# Mutations in a minibinder against RimM

The binder covers a surface of ribosome maturation factor RimM, from Bacteroidales, where strands, loops and a short helix form a largely hydrophobic patch. An asparagine-bearing loop and a pair of acidic side chains border it.

Target sequence: MLLSVARVSKLFGVEGGVLLNLYTTFPDDFSTEEPLFVKIDSLAVPLFCDRFERRGKTNALATFADIDSARRAEEFIGRELYLEHEDDENDEFYLEDLIGFRVRIGTLKGEITDYYDSEANPLFEVEIGGKRILVPAVEEFIAGIDFEGRTVKMVLPEGLIEL

Starting 65-residue minibinder: MTEEEIMRKYGIDREDMQVVVDFFRPPDPKPFTMEQNIRFVQILQKYDLNDKEFVRDMIEFVRNR

Folding the sequences together gives this model.
Amino acid sequence: MLLSVARVSKLFGVEGGVLLNLYTTFPDDFSTEEPLFVKIDSLAVPLFCDRFERRGKTNALATFADIDSARRAEEFIGRELYLEHEDDENDEFYLEDLIGFRVRIGTLKGEITDYYDSEANPLFEVEIGGKRILVPAVEEFIAGIDFEGRTVKMVLPEGLIEL
Amino acid sequence: MTEEEIMRKYGIDREDMQVVVDFFRPPDPKPFTMEQNIRFVQILQKYDLNDKEFVRDMIEFVRNR
Repeated sequence: MLLSVARVSKLFGVEGGVLLNLYTTFPDDFSTEEPLFVKIDSLAVPLFCDRFERRGKTNALATFADIDSARRAEEFIGRELYLEHEDDENDEFYLEDLIGFRVRIGTLKGEITDYYDSEANPLFEVEIGGKRILVPAVEEFIAGIDFEGRTVKMVLPEGLIEL
Repeated sequence: MTEEEIMRKYGIDREDMQVVVDFFRPPDPKPFTMEQNIRFVQILQKYDLNDKEFVRDMIEFVRNR
């Protein structure tokens, strides 16, 4: 399946280079032997990188085979890039990506405002009901995640959170 | 801060503090069970521990061991 991993931000140089904004889904071990895909008219078109150079956590410089001028690269500005995912359960995500999502706990509505990673016991900071609370970020408490709607539904035992 | 200083600052008794320490520095790298997470949340409510300062104090404590 194709997974959204980056967006073309702007031109870089005059020979068709671009600056990419990397999503958290972009793999740390990306190899230029793998194509990135762009969707054109609902078709996934492979783009092979001639060069790929990571610049910090969220940016990279890239050049693509067969795109050797800034004029041709302009067509890609603002477009998302995809990677072909290997066969696993897919829908992998990082808990810190949920910062800023709306949250529902019972009838209360709020927002995830921060994430604290411990080795085995992650913790969300949630602003809800006019209060700030800490909630273990565990799958038993997470009933569902709507990534497009940016909403997390959490289910906690009755009476556990007293707001 | 030491464990005892944290207990004094937030008013946490020894039994509850052990649960808190285990949450931030688990003796076994396995995640807390549902029962353990419920107990932890109950402790957070009991002592009104919803402050970024509390989290920072615990992170510093486990880092220093």

All structures here are computed, as is every gain or loss of binding; nothing is measured.

At the start, binder Phe23 and Phe32 hold the target's Asn121 loop, helix 3 lies along the hydrophobic patch, and Lys52 meets the acidic pair. Residues numbered above 100 are always the target's, and the rest the binder's. Each design is made from and compared with the parent, the best design so far.

## Design 1: R25G, V41M

Loop residue Arg25 has no lasting contact with the target, while Val41 in helix 3 rests on target Pro136 and Leu160. Introduced into the binder, R25G and V41M improve the predicted affinity, and both are carried forward.

Met41 keeps valine's partners and also reaches Val135, Phe141 and Leu156, although Gln45 loses its hydrogen bond to the Leu160 backbone. The longer side chain probably fills the hydrophobic patch better, but its effect cannot be separated from that of R25G.

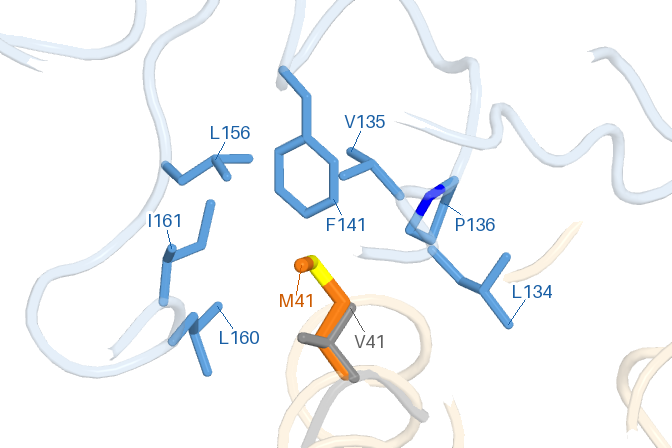
V41M beside target Val135, Pro136, Phe141, Leu156 and Leu160, with the old side chain gray, the new one orange and target residues blue. These views use one predicted model apiece and draw its polar contacts as dashes; the text counts only contacts that most of the models share.

## Design 2: F23H

Phe23 in helix 2 lies against target Asn121, Leu123 and Pro136, and its backbone hydrogen-bonds to Asn121. Of the parent and the F23H variant, neither is predicted to be the better binder, so the parent stays.

His23 keeps that bond and adds one to the Asn121 backbone, but gives up Pro136. The polar gain may offset the smaller ring's reduced packing.

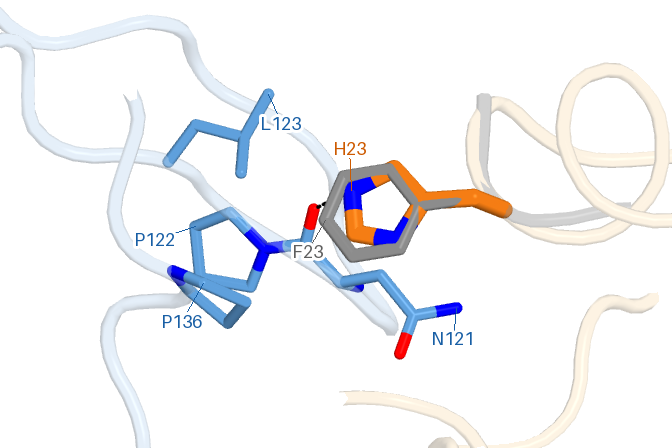
F23H with target Asn121, Pro122, Leu123 and Pro136.

## Design 3: F24S

Phe24, also in helix 2, leans on target Leu123. After F24S, the computed affinity is about the same, and the mutation is not kept.

Ser24 only grazes Ser118, while binder Phe40 now meets Leu123. This substitute contact may be why the ring at position 24 seems dispensable.

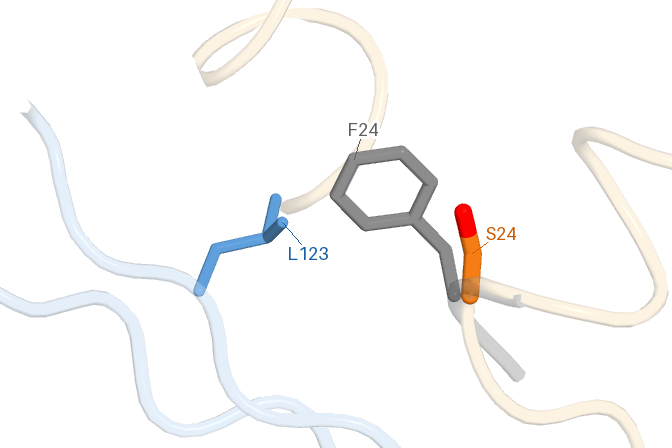
F24S next to target Leu123.

## Design 4: F23Y, K30S, Q42S

Phe23 contacts target Asn121, Leu123 and Pro136. Loop residue Lys30 brushes Ala120 and Asn121, and Gln42 in helix 3 brushes Leu160. The binder with F23Y, K30S and Q42S is predicted to underperform the parent and is set aside.

Tyr23 retains the old contacts and adds hydrogen bonds to the backbone of Asn121 and Pro122. Ser30 lets go of the target, and Ser42 remains marginal. These contacts do not readily explain the decline; the cost of burying a hydroxyl is one possibility, but either serine could be responsible.

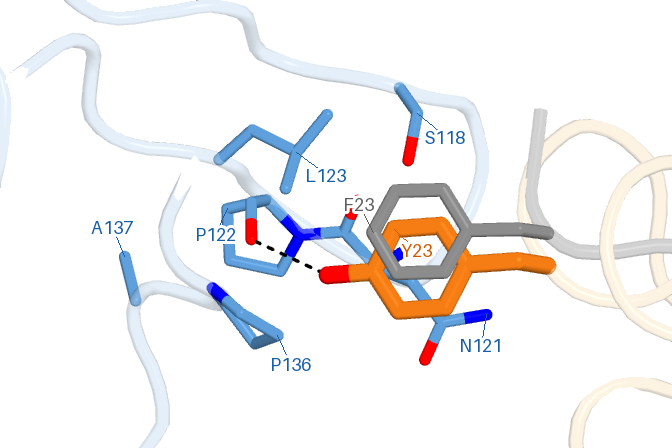
F23Y among target Asn121, Pro122, Leu123 and Pro136.

## Design 5: F23I, L49V

The Phe23 ring spans target Asn121, Leu123 and Pro136, whereas loop residue Leu49 just reaches Leu134. Together, F23I and L49V compromise the predicted affinity, and neither is kept.

Ile23 touches only Asn121 and lacks the backbone hydrogen bond. Val49 behaves much like leucine. A branched side chain probably fits this site less well than a flat ring, though L49V may contribute.

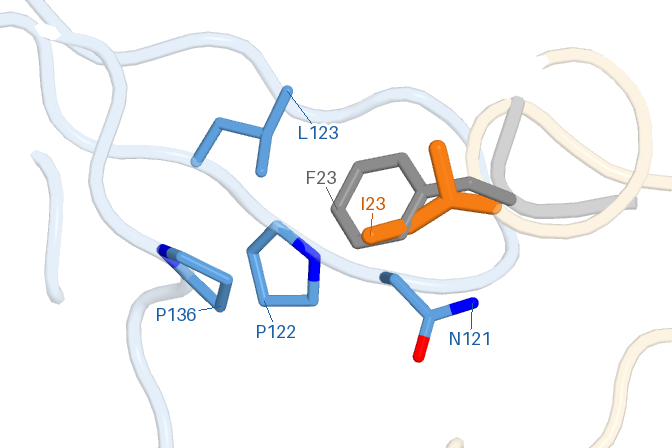
F23I with target Asn121, Leu123 and Pro136.

## Design 6: F32L, K52M, I59P

Loop residue Phe32 touches target Asn121 and bonds to it through its own backbone. In helix 4, Lys52 forms salt bridges with Asp114 and Glu125, and Ile59 skims Tyr116. Between the parent and the F32L, K52M, I59P variant, the prediction favors neither, and the parent stands.

Leu32 keeps the contact without the hydrogen bond, and Pro59 sits against Tyr116. Met52 lies across Asp114, Tyr115, Tyr116 and Glu125, so its packing may compensate for the lost salt bridges.

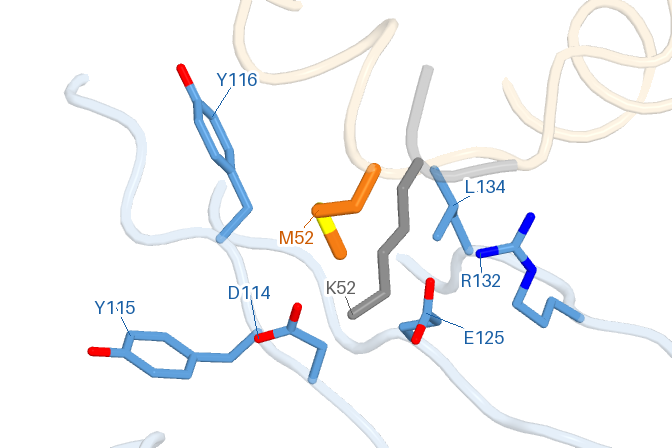
K52M beside target Asp114, Tyr115, Tyr116 and Glu125.

## Design 7: F23D, F40V

Phe23 covers target Leu123 and Pro136, which Phe40 in helix 3 touches only lightly. After F23D and F40V, the predicted affinity is far lower, and the pair is dropped.

The variant cannot be placed reliably on the target, so its contacts are unknown. A carboxylate is likely costly on this nonpolar surface, and shrinking Phe40 may loosen the binder's own core.

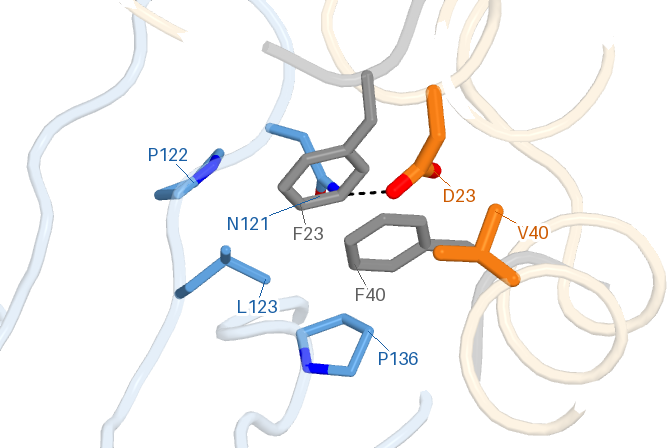
F23D and F40V with target Asn121, Leu123 and Pro136.

## Design 8: P29I, F54W

Loop residue Pro29 has a glancing contact with target Ala120, as Phe54 in helix 4 does with Leu134. The binder with P29I and F54W matches the parent in predicted affinity and does not replace it.

Ile29 stays peripheral. Trp54 settles onto Leu134 while binder Val55 leaves it, which suggests an even exchange of packing.

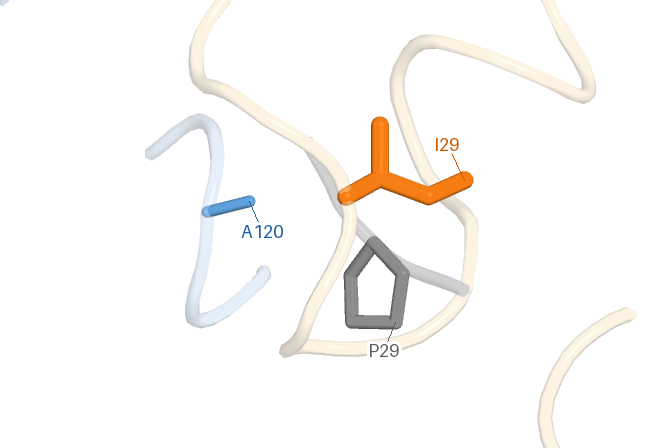
P29I near target Ala120.

## Design 9: K30A, F32P, F40P

Lys30 skirts target Ala120 and Asn121, Phe32 bonds to Asn121 through its backbone, and Phe40 borders Leu123 and Pro136. Introducing K30A, F32P and F40P severely compromises the computed affinity, so the parent is retained.

No dependable bound structure emerges. Proline has no backbone NH and restricts the chain, so it could distort both the loop and helix 3, but the mutations are not tested separately.

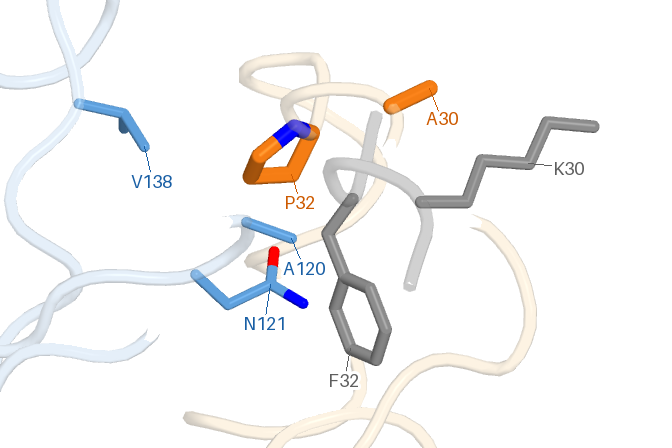
F32P and K30A, laid onto the parent's pose, near target Ala120, Asn121 and Val138.

## Design 10: D51S

Asp51, in the loop before helix 4, makes no persistent target contact. Of the parent and the D51S variant, the better predicted binder is the variant, which becomes the new parent.

Ser51 only brushes target Arg132 and Leu134. Its neighbor Asn50 now meets Ile133 and moves its hydrogen bond from the backbone of Arg132 to that of Leu134. The same shift occurs without benefit in designs 2 and 3, so it is unlikely to be the whole explanation. Removing a negative charge near the target's acidic pair may also help.

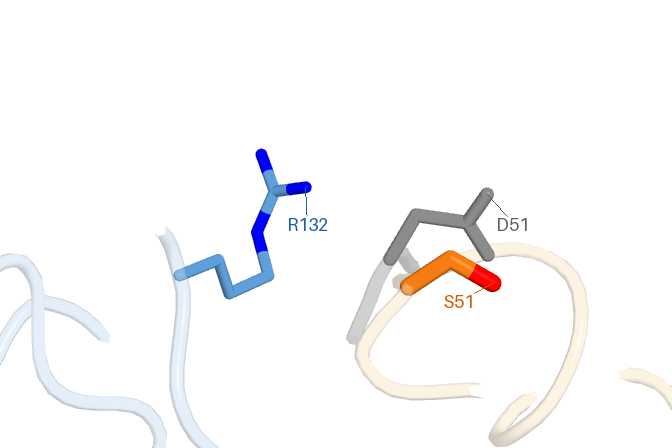
D51S beside target Arg132.

## Design 11: F40Y, K52G

Phe40 sits at the fringe of target Leu123 and Pro136. Lys52 pairs with Asp114 and Glu125 and, in this parent, hydrogen-bonds to Tyr116. After F40Y and K52G, the modelled affinity is far lower, and both are discarded.

Tyr40 stays at the fringe, while Gly52 keeps only a faint contact with Tyr116. Unlike methionine, glycine offers no packing in place of the salt bridges, and it may weaken helix 4. That is the likelier cause, though F40Y is not excluded.

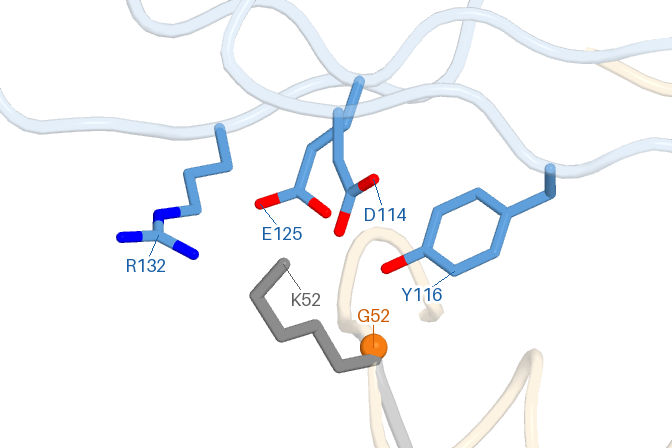
K52G with target Asp114, Tyr116 and Glu125.

## Design 12: M41I

Met41 nestles among target Val135, Pro136, Phe141, Leu156 and Leu160. The binder with M41I is expected to match the parent, so methionine stays.

Ile41 retains Pro136, Phe141 and Leu160, and binder Gln42 closes onto Leu160. Both isoleucine and methionine reach Phe141, which the starting valine does not, so a nonpolar side chain somewhat larger than valine may suffice.

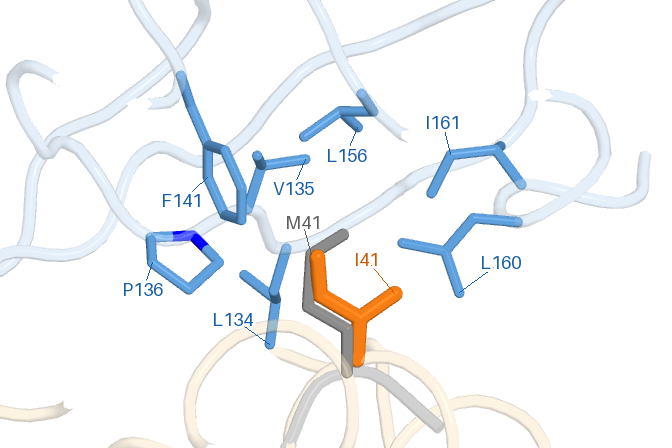
M41I among target Val135, Pro136, Phe141, Leu156 and Leu160.

## Design 13: F24Y, I38F

Phe24 rests on target Leu123, and Ile38 in helix 3 on Pro157. Introduced together, F24Y and I38F weaken predicted binding and are not kept.

Tyr24 makes only slight contacts, Phe38 meets Pro157 and Leu160, and Lys52 shifts its packing from Glu125 to Arg132. Since position 24 tolerates serine, lost packing there is a poor explanation. Added bulk at either position may disturb how the binder seats.

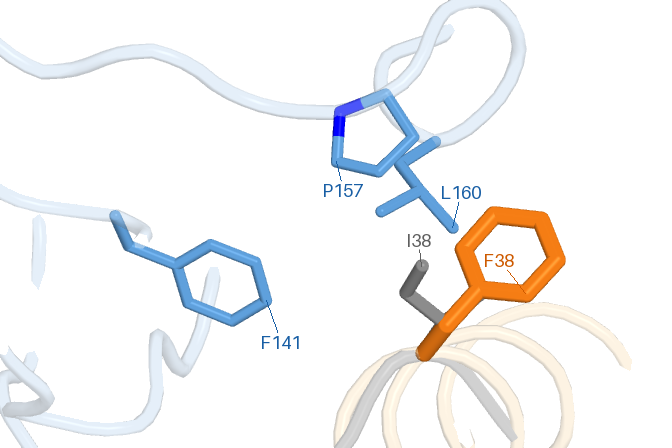
I38F with target Phe141, Pro157 and Leu160.

## Design 14: G25F, P27F, M41K

In the binder's loop, Gly25 grazes target Glu119 and Ala120, and Pro27 lies against Glu119. Met41 occupies the hydrophobic patch. Of the parent and the G25F, P27F, M41K variant, the parent is predicted to bind far better and remains in place.

The variant's binding mode is too uncertain to read. Burying a lysine charge among nonpolar residues is a plausible cause, although the bulky loop mutations could add to the loss.

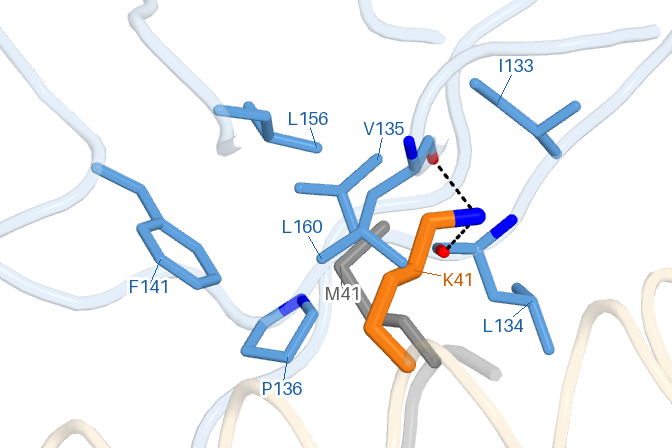
M41K with target Val135, Pro136, Phe141, Leu156 and Leu160.

## Design 15: P27A, P29G, I59M

Pro27 contacts target Glu119, Pro29 has no regular partner in this parent, and Ile59 just reaches Tyr116. After P27A, P29G and I59M, the predicted affinity is higher, and all three are carried forward.

Ala27 releases Glu119, Gly29 brushes Ala120, and Met59 lies against Tyr116. Methionine's flexible, sulfur-bearing chain suits an aromatic ring and may account for the gain. Removing the prolines could also relax the loop, so the credit remains unassigned.

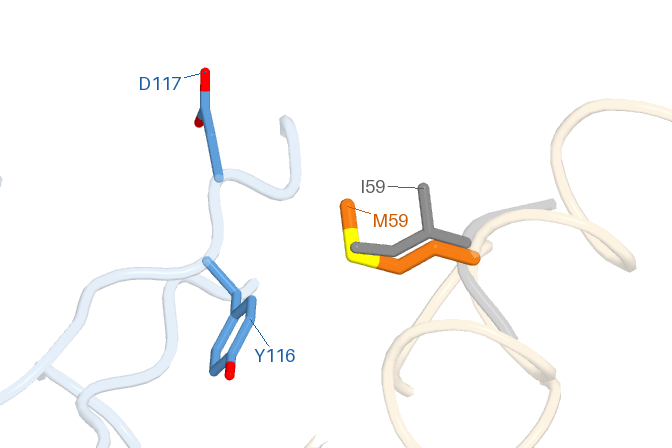
I59M beside target Tyr116 and Asp117.

## Design 16: Q45I, N50T, K52S

Gln45 in helix 3 and loop residue Asn50 hydrogen-bond to the target backbone at Gly159 and Leu134, respectively. Lys52 engages Asp114, Tyr116 and Glu125. The binder with Q45I, N50T and K52S underperforms the parent in predicted affinity and is set aside.

Ile45 touches Leu160, Thr50 touches Arg132, and Ser52 scarcely reaches Tyr116, on which Met59 no longer rests. The new packing probably cannot repay the missing hydrogen bonds and salt bridges.

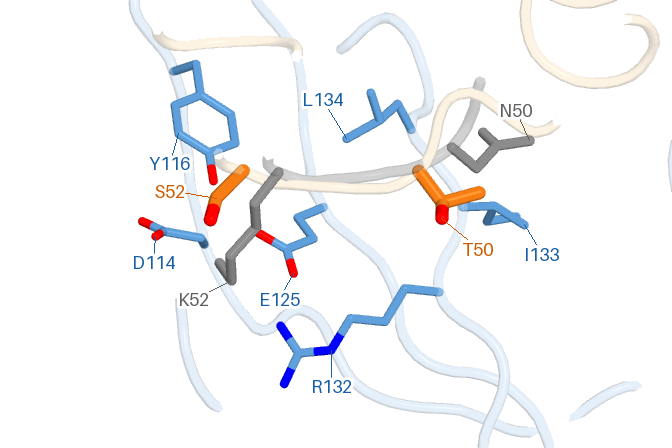
N50T and K52S with target Asp114, Tyr116, Glu125, Arg132 and Leu134.

## Design 17: K30V, N37F

Lys30 lightly touches target Ala120 and Asn121, and Asn37 in helix 3 fits against Pro136 and Phe141. Introduced into the binder, K30V and N37F sharply reduce the predicted affinity, and neither is kept.

There is no trustworthy model of this complex. Phenylalanine may be too large for the space Asn37 occupies, though K30V could also alter the loop.

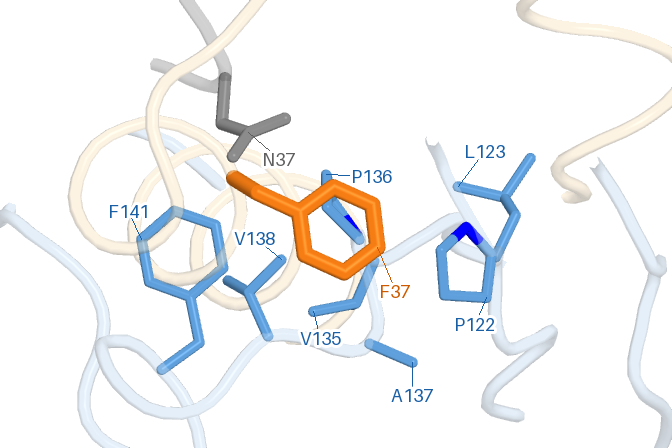
N37F, laid onto the parent's pose, near target Pro136, Val138 and Phe141.

## The final design and what the target favors

Design 15 is the best overall and is predicted to bind far better than the start, with a confidently modelled interface. It carries R25G, P27A, P29G, V41M, D51S and I59M.

Final sequence: MTEEEIMRKYGIDREDMQVVVDFFGPADGKPFTMEQNIRFMQILQKYDLNSKEFVRDMMEFVRNR

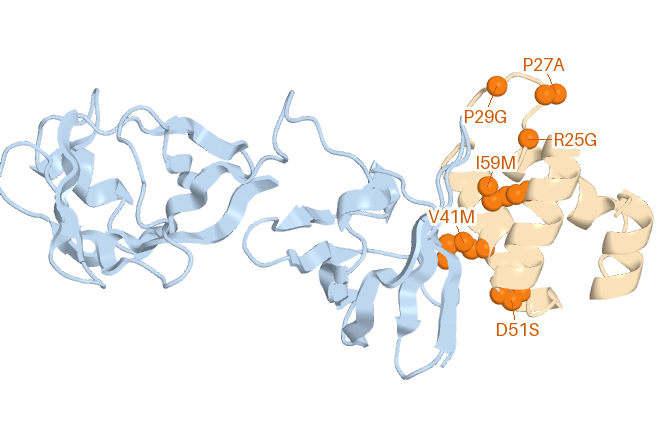
The final complex, with the target pale blue, the binder pale orange and side chains that differ from the start as orange spheres.

The predictions favor a close, largely nonpolar fit between binder helix 3 and target Leu134, Pro136, Phe141 and Leu160. Methionine or isoleucine suits position 41, supported by Met34, Ile38, Leu44 and a compact Asn37.

At the target's Asn121 loop, they favor phenylalanine or histidine at binder position 23, with Phe32 alongside. At the acidic pair, position 52 appears to need length: lysine for salt bridges, or possibly methionine for packing. Serine is preferred to aspartate at position 51. Gln45 and Asn50 bond to the target backbone, while the nonpolar Val55 and Met59 cover Tyr116.

The changes to avoid all come from combined mutations, so each is tentative. The predictions disfavor aspartate, isoleucine or tyrosine at 23, lysine at 41, large rings at 37 or 38, very short side chains at 52, and proline at 32 or 40. Every design that alters Lys30 or Phe40 also loses predicted affinity, so both are prudent to keep despite their slight contact with the target.